Designing a minibinder against CcmA

CcmA is the ATP-binding protein of a bacterial heme ABC exporter involved in cytochrome c maturation. The site considered here combines arginine-rich patches with nonpolar side chains and exposed backbone, and the binder is a helical protein of 85 residues.

Target sequence: MAPPASPAPTTVTRIEVRSVTRRYGATLALRQVTTSFEAGTLTFLEGPNGAGKSTLLAIIGTVLRPTSGHVWYEPLGEDQAEARRHIGWVAHESHAYRELSGRRNIELVAQIHGARDAAARVETVIGRVGAEPFANRPVGTLSRGQRQRIALARALVHDPTVLLLDEPWTGLDVASVDKLEAVIREEVGRGSLVIAVTHGTGIAERLGARRLRIEGGRIAS

Starting binder: SNGIKKLTKEQVKEMLEIAEEMLKYFEERGKEEGIEVTREIIDLVKKGIFTRFDIIEFAQYVEFLAGYDEEVRKMFLRLVLVYLS

Folding the sequences together gives this model.
């Protein structure tokens, strides 16, 4: 097996969560969370519902700000605007525009990011997820597995080095699970930093993932 | 090259109309994160310094926090299409 390529100097090589607390009114969703994530790894965030997994993912993804603490994106520092350029998301539910084709949904993301050669990028990610047969159909006509492939292509079209996955296995048939896991292996193999929230058991072992448990808003020992 | 896009007067007008509609929607529902982000967008559009990074942030909000709210998704799509026009 060939050694993994070194990350480029402008890619995110490490994410450090530094004493992050997040409050919603009287509820502390996260309580001084300190942890880190490395390029070329897959980490599963585990724990019961309501433990803070999606909150942590949203803070890492720069969508939600911590009440206190911060996130460091090596070598970008705390520059959230620049970090966003390198982050791809696959949401728990597919949120593609149902009236638009899968291809059009992916194009919008490429255009928002200002991707050079956006049309070529769109075709590349469609191919990576095996979506050619259905990419021109409105998303509202697609199966859950097909919608997930479109969501994955959308997350990848701007060529991120950080991939955040919120329960991406839910409701997929075998072929779609196989495609999702192949893409995850490809991303880890090329040095991407991948973080997933999942309920499934055995998946972490199958993919060689690091497991990080969260309980009551804290990293569990 | 920092992702700053100079908006035409027509784009500014249309984007502000949509963003005010979104702000009202969030205010009526007590969606504090949506209110904060939308007010920031309105300010940046008025100042003429709205960038694709601001659109990316809003898209991530829609994906993570408001993603199953079809009214928000429709308003956001309208905003993006004006921005990209």
């Amino acid at each position: 097996m060939a050694p993994p390529a070194s990350p480029a100097p402008t890619t995110v090589t490490r994410i450090e969560v530094r004493s992050v607390t997040r409050r919603y009114g009287a509820t502390l969703a996260l309580r001084q969370v300190t942890t880190s994530f490395e390029a070329g790894t897959l980490t599963f965030l585990e724990g019961p519902n309501g433990a803070g997994k999606s909150t942590l993912l949203a803070i890492i993804g720069t969508v939600l700000r911590p009440t206190s603490g911060h996130v460091w994106y090596e070598p970008l520092g705390e520059d959230q605007a620049e970090a966003r350029r390198h982050i791809g998301w696959v949401a728990h539910e597919s949120h593609a525009y149902r009236e638009l084709s899968g291809r059009r949904n992916i194009e919008l993301v490429a255009q928002i990011h200002g991707a050079r050669d956006a049309a070529a990028r769109v075709e590349t990610v469609i191919g990576r997820v095996g979506a050619e047969p259905f990419a021109n159909r409105p998303v509202g006509t697609l199966s859950r597995g097909q919608r997930q492939r479109i969501a994955l292509a959308r997350a990848l079209v701007h060529d991120p080095t950080v991939l955040l996955l919120d329960e991406p296995w839910t409701g997929l048939d075998v072929a779609s699970v196989d495609k999702l896991e192949a893409v995850i292996r490809e991303e880890v193999g090329r040095g991407s930093l991948v973080i997933a929230v999942t309920h499934g058991t055995g998946i972490a072992e199958r993919l060689g993932a690091r497991r990080l448990r969260i309980e009551g808003g804290r990293i569990a020992s | 090259s920092n992702g700053i896009k100079k908006l035409t007067k027509e784009q500014v007008k249309e984007m502000l109309e949509i963003a005010e509609e979104m702000l009202k929607y969030f205010e009526e529902r007590g969606k504090e994160e949506g209110i904060e982000v939308t007010r920031e967008i309105i300010d940046l559009v008025k100042k003429g310094i709205f960038t694709r990074f601001d659109i990316i942030e809003f898209a991530q909000y829609v994906e993570f926090l408001a993603g199953y709210d079809e009214e928000v998704r429709k308003m956001f799509l309208r905003l993006v299409l004006v921005y990209l026009s």

All structures and outcomes here are computed; none comes from a binding experiment.

At the start, binder helix 3 lies across target Val63, Arg84, Arg85, Trp89, Ile112 and His113. Helix 4 meets the target loop around Tyr97 and the helix bearing Gln111, while helix 2 offers glutamates to target Arg22 and Arg65. Each mutant is made from, and compared with, the current lead, initially this starting binder. Substitutions are always in the binder.

1. The first mutant has lysine in place of Leu81, a helix 4 residue that only grazes target Arg104 and Leu108. Predicted binding is essentially unchanged, and the starting binder remains the current lead. The lysine finds no lasting partner, which suggests that the leucine's glancing contacts contribute little.

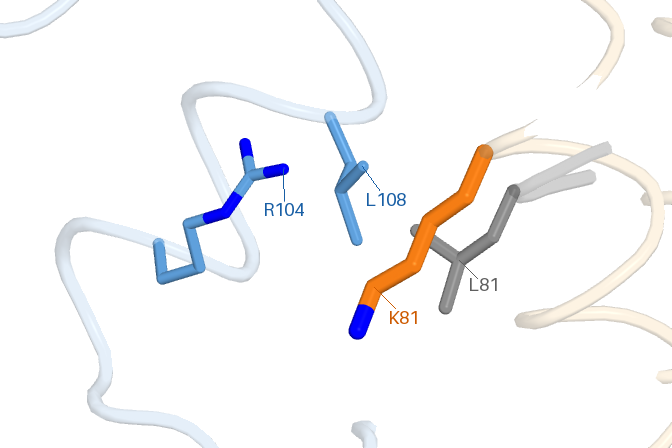
Lysine (orange) in place of binder Leu81 (gray), with target Arg104 and Leu108 in blue. These views use one predicted model apiece and draw its polar contacts as dashes; only those that persist from model to model count as bonds in the text.

2. This mutant combines valine in place of Ile55, which rests on target Ile112, with serine in place of Leu84, which rests on target Gln111. Computed binding goes down sharply, and both are dropped. The binder cannot be placed reliably, so there are no new contacts to interpret. Shrinking both side chains may remove needed packing, but their effects cannot be separated.

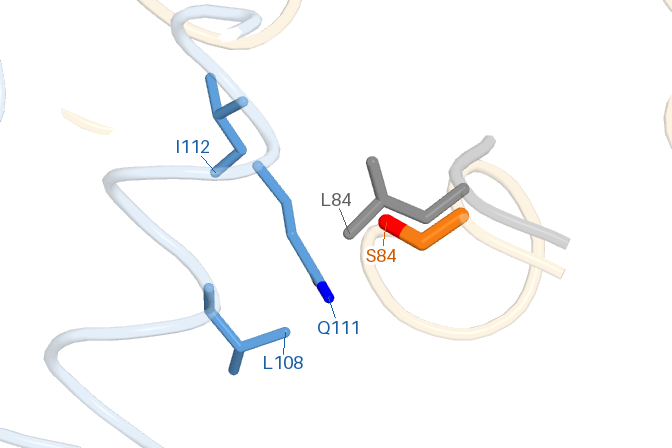
Serine in place of binder Leu84, with target Leu108, Gln111 and Ile112.

3. Next comes arginine in place of Gln60, which hydrogen-bonds from helix 3 to target Thr62 and touches Val63 and Trp89. The substitution is predicted to be harmless but offers no clear gain, and is not kept. Arginine stays against target Val63 and bonds to the backbone of Arg84 and Ile87. Losses elsewhere, including binder Arg73's bonds to the backbone of target His95 and Ala96, may offset this.

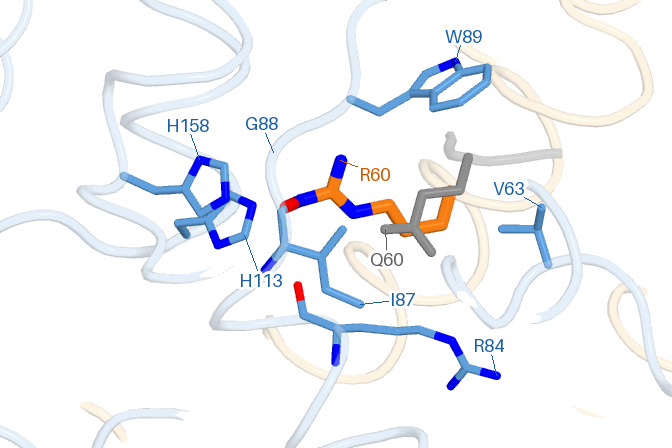
Arginine in place of binder Gln60, with target Val63, Arg84, Ile87 and Trp89.

4. Helix 4 receives phenylalanine in place of Val80, which contacts target Ile112, and isoleucine in place of Leu81, at the fringe of target Arg104 and Leu108. The mutant scores below the current lead and is set aside. It yields no dependable model of the complex. The ring might be too bulky for the valine's space, though neither substitution is tested alone.

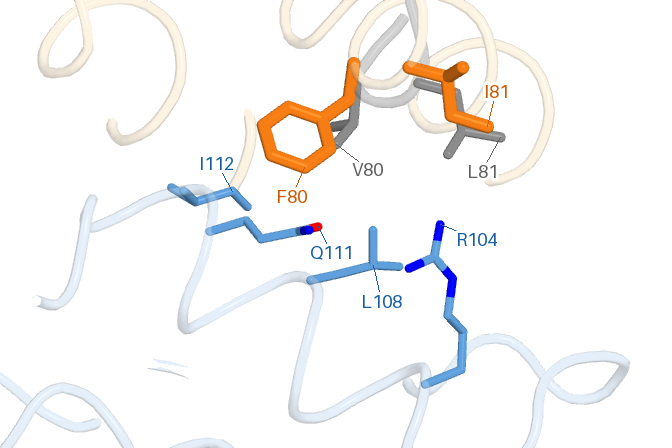
Phenylalanine and isoleucine in place of binder Val80 and Leu81, with target Arg104, Leu108 and Ile112.

5. Histidine goes in place of Phe53, whose ring in helix 3 lies against target Ala81 and Arg85. Predicted binding is greatly improved, and this mutant becomes the current lead. Histidine keeps the same partners, while neighbouring binder Arg52 gains hydrogen bonds to the backbone of target Gln111 and Ile112 and contact with Gly114. A smaller, polar ring probably suits this charged surface better.

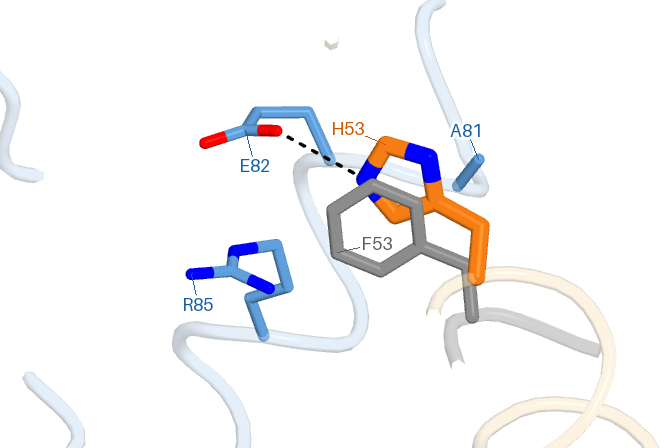
Histidine in place of binder Phe53, with target Ala81, Glu82 and Arg85.

6. Here leucine in place of Ile56 accompanies tyrosine in place of Gln60. In the current lead, the isoleucine touches target Arg84, Ile112 and His113, and the glutamine touches Arg84 and bonds to Thr62. The pair scores far below that lead and is discarded. Leucine loses target Arg84, while tyrosine lies against Val63 and Arg84 and bonds to the latter's backbone. Poorer packing at 56 or a rigid ring at 60 could be responsible.

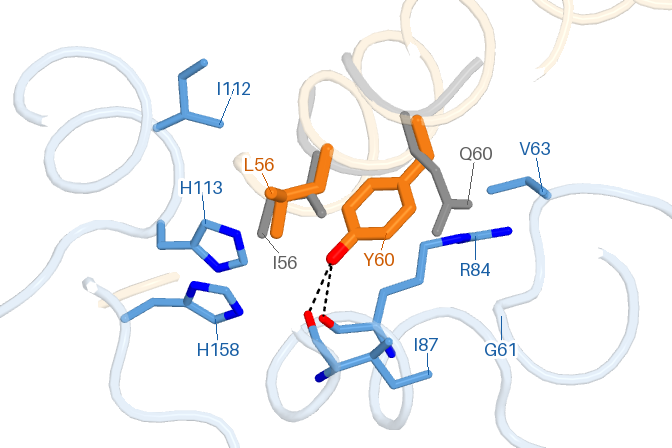
Leucine and tyrosine in place of binder Ile56 and Gln60, with target Val63, Arg84, Ile112 and His113.

7. This mutant carries arginine in place of Ile55, now only brushing target Ile112, and phenylalanine in place of Tyr83, which has no stable target contact. Computed binding goes up markedly, and both substitutions enter the current lead. Both new side chains pack against target Ile112, and arginine takes over from binder Arg52 in bonding to the backbone of Gln111 and Ile112. Binder Glu32 and Glu33 also engage target Tyr24. Carbonyls exposed at a helix end are good partners for arginine, though either substitution could contribute to the gain.

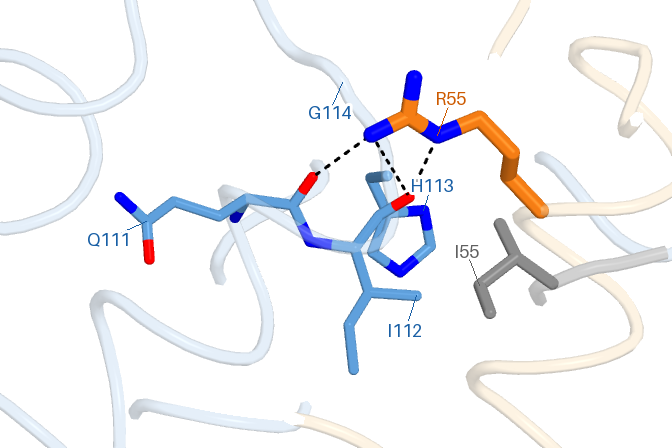
Arginine in place of binder Ile55, with target Gln111, Ile112, His113 and Gly114.

8. Methionine is put in place of Arg55, which touches target Ile112 and makes those backbone bonds. Predicted binding is reduced, so arginine stays. Methionine preserves the packing but cannot donate side-chain hydrogen bonds; binder Arg52 resumes that role, and the contacts with target Tyr24 disappear. Since binder Phe83 is still present, the comparison suggests that arginine's polar tip matters in its own right.

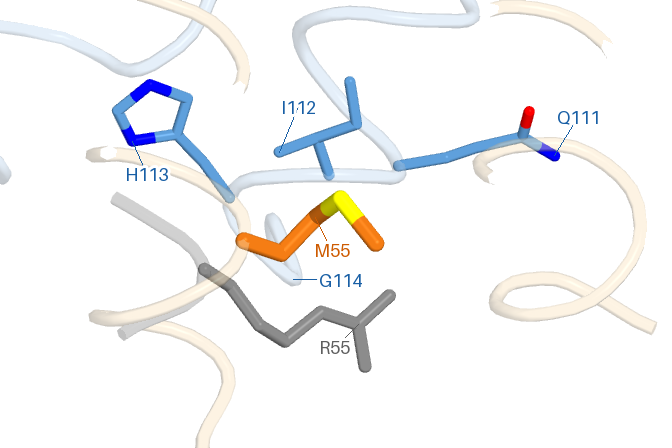
Methionine in place of binder Arg55, with target Gln111, Ile112, His113 and Gly114.

9. In helix 2, aspartate stands in place of Glu33, which hydrogen-bonds to target Tyr24 and touches both it and Leu64. The mutant scores about level with the current lead and is not adopted. The shorter acid retains these contacts and adds a salt bridge to target Arg22. Such a bridge may bring little net benefit when water competes for the charges.

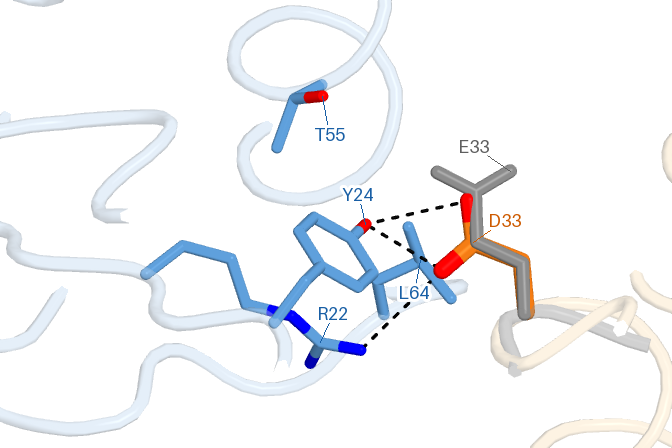
Aspartate in place of binder Glu33, with target Arg22, Tyr24 and Leu64.

10. Leucine in place of His53 is paired with phenylalanine in place of Glu57. The histidine by now touches target Ala81 and hydrogen-bonds to Glu82, and the glutamate forms a salt bridge with target Arg84. The combination is predicted to be very harmful and is dropped. Leucine contacts target Ala81, Glu82 and Arg85, and phenylalanine contacts Arg84, but the polar bonds are gone. Covering charged groups without giving them partners is the likely cost.

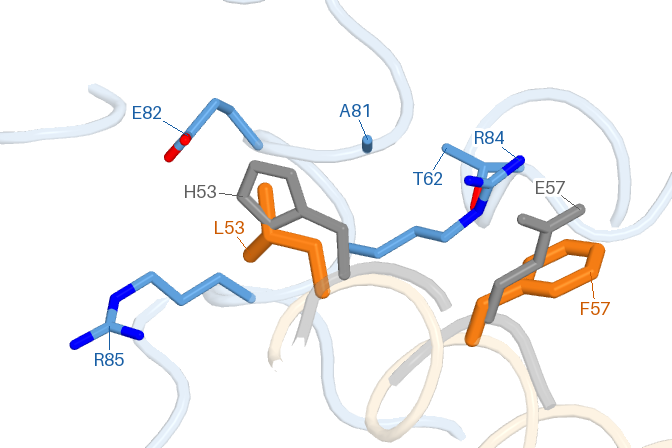
Leucine and phenylalanine in place of binder His53 and Glu57, with target Ala81, Glu82, Arg84 and Arg85.

11. Histidine is tried in place of Ile56, which in the current lead sits among target Arg84, Arg85 and His113. Computed binding goes up, and the substitution is carried forward. Histidine keeps those neighbours and adds a hydrogen bond to target His113, so it plausibly fills the same space while better matching its polarity.

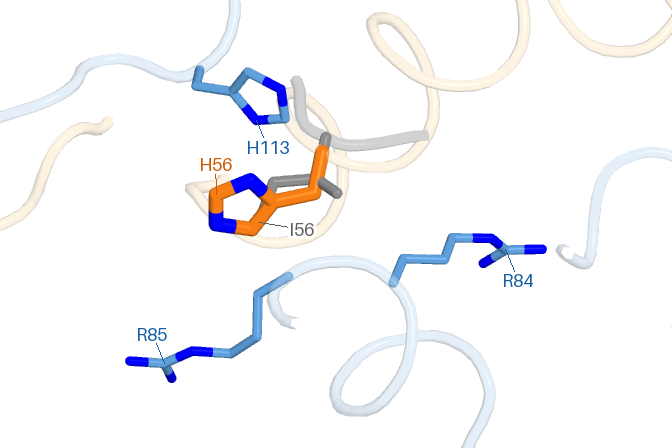
Histidine in place of binder Ile56, with target Arg84, Arg85 and His113.

12. This mutant has glycine in place of His53, the partner of target Ala81 and Glu82, and methionine in place of Ala66, which scarcely reaches target Arg154 and the loop from Glu93 to Ala96. Predicted binding is about the same, and neither is kept. Glycine loses the bond to target Glu82, whereas methionine settles against His95, Ala96, Tyr97 and Arg154. A loss and a gain may cancel, or both substitutions may matter little.

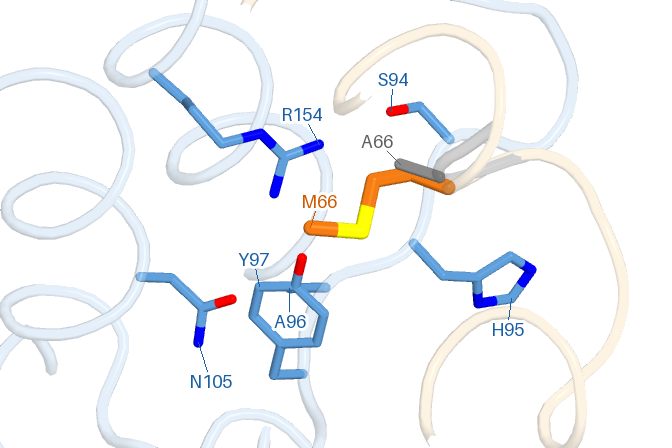
Methionine in place of binder Ala66, with target His95, Ala96, Tyr97 and Arg154.

13. Serine goes in place of Glu33, which contacts target Tyr24 and Leu64, and leucine in place of binder Phe64, which lies on target Val63 and Trp89. Computed binding hardly moves, and the current lead stands. Serine makes no persistent contact and other helix 2 interactions lapse, while leucine keeps the ring's partners. Those helix 2 contacts appear dispensable, although new bonds from binder Gln60 to target Gly61 and Thr62 may compensate.

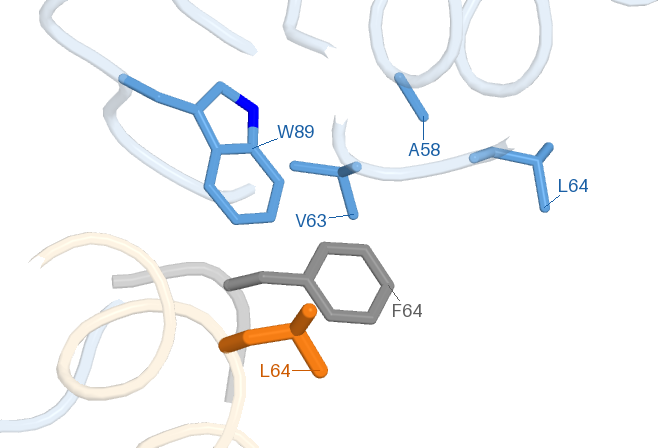
Leucine in place of binder Phe64, with target Ala58, Val63, Leu64 and Trp89.

14. Methionine in place of Arg55 now joins phenylalanine in place of Glu57. The old residues bond, respectively, to the backbone of target Gln111 and Ile112 and to the side chain of target Arg84. Predicted binding is greatly reduced, and both are rejected. Methionine only skims target Ile112, and phenylalanine touches Arg84 without a salt bridge. The drop exceeds that from methionine alone in an earlier lead, which suggests that binder Glu57 matters too.

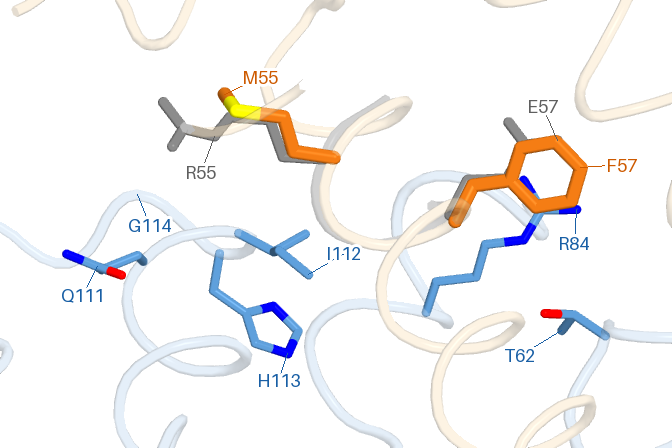
Methionine and phenylalanine in place of binder Arg55 and Glu57, with target Arg84, Gln111 and Ile112.

15. Leucine is introduced in place of both Gln60 and Phe76. The glutamine touches target Arg84 and Ile87 and bonds to the Ile87 backbone; the phenylalanine, in helix 4, has only marginal contact with target Tyr97. The pair is predicted to be helpful and is kept. Binder Leu60 retains the packing without the hydrogen bond, and Leu76 rests against target Tyr97. Better nonpolar fit is a reasonable inference, but neither substitution can be credited alone.

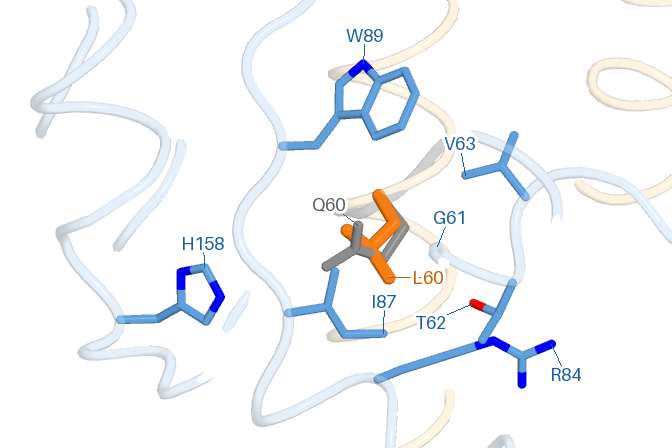
Leucine in place of binder Gln60, with target Thr62, Val63, Arg84, Ile87 and Trp89.

Mutant 15 is the best design overall, with predicted binding far above the start and a confidently modelled interface. It differs from the starting binder by carrying His53, Arg55, His56, Leu60, Leu76 and Phe83.

Final binder: SNGIKKLTKEQVKEMLEIAEEMLKYFEERGKEEGIEVTREIIDLVKKGIFTRHDRHEFALYVEFLAGYDEEVRKMLLRLVLVFLS

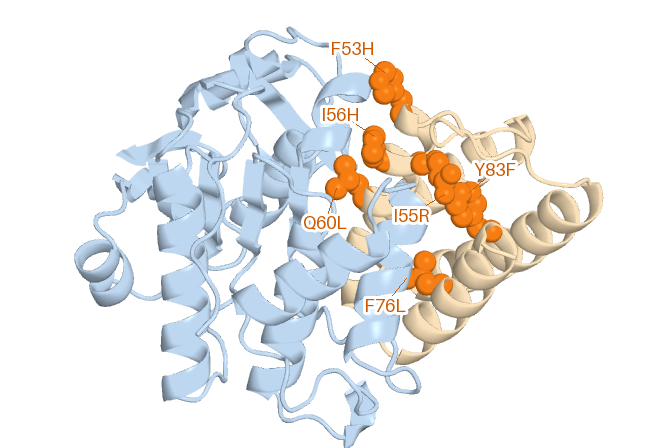
The whole final complex, with the target pale blue, the binder pale orange and the side chains that differ from the start as orange spheres.

Against CcmA, the predictions favor a binder whose helix 3 supplies polar partners as well as packing. They prefer histidine over phenylalanine at 53, beside target Glu82 and Arg85; arginine at 55, for the backbone of target Gln111 and Ile112; histidine at 56, for target His113; and glutamate at 57, for target Arg84.

Around these, they favor nonpolar contacts, though this evidence comes from paired substitutions. Binder Leu60 meets target Ile87, phenylalanine or leucine at 64 covers target Val63 and Trp89, and binder Leu76 meets target Tyr97. Binder Val80, Phe83 and Leu84 line the target helix around Gln111 and Ile112. Binder positions 33 and 81 look more permissive.

The predictions argue against nonpolar replacements for binder Arg55 or Glu57. They also disfavor shrinking 55 and 84 together, leucine at 56 with tyrosine at 60, and phenylalanine at 80 with isoleucine at 81.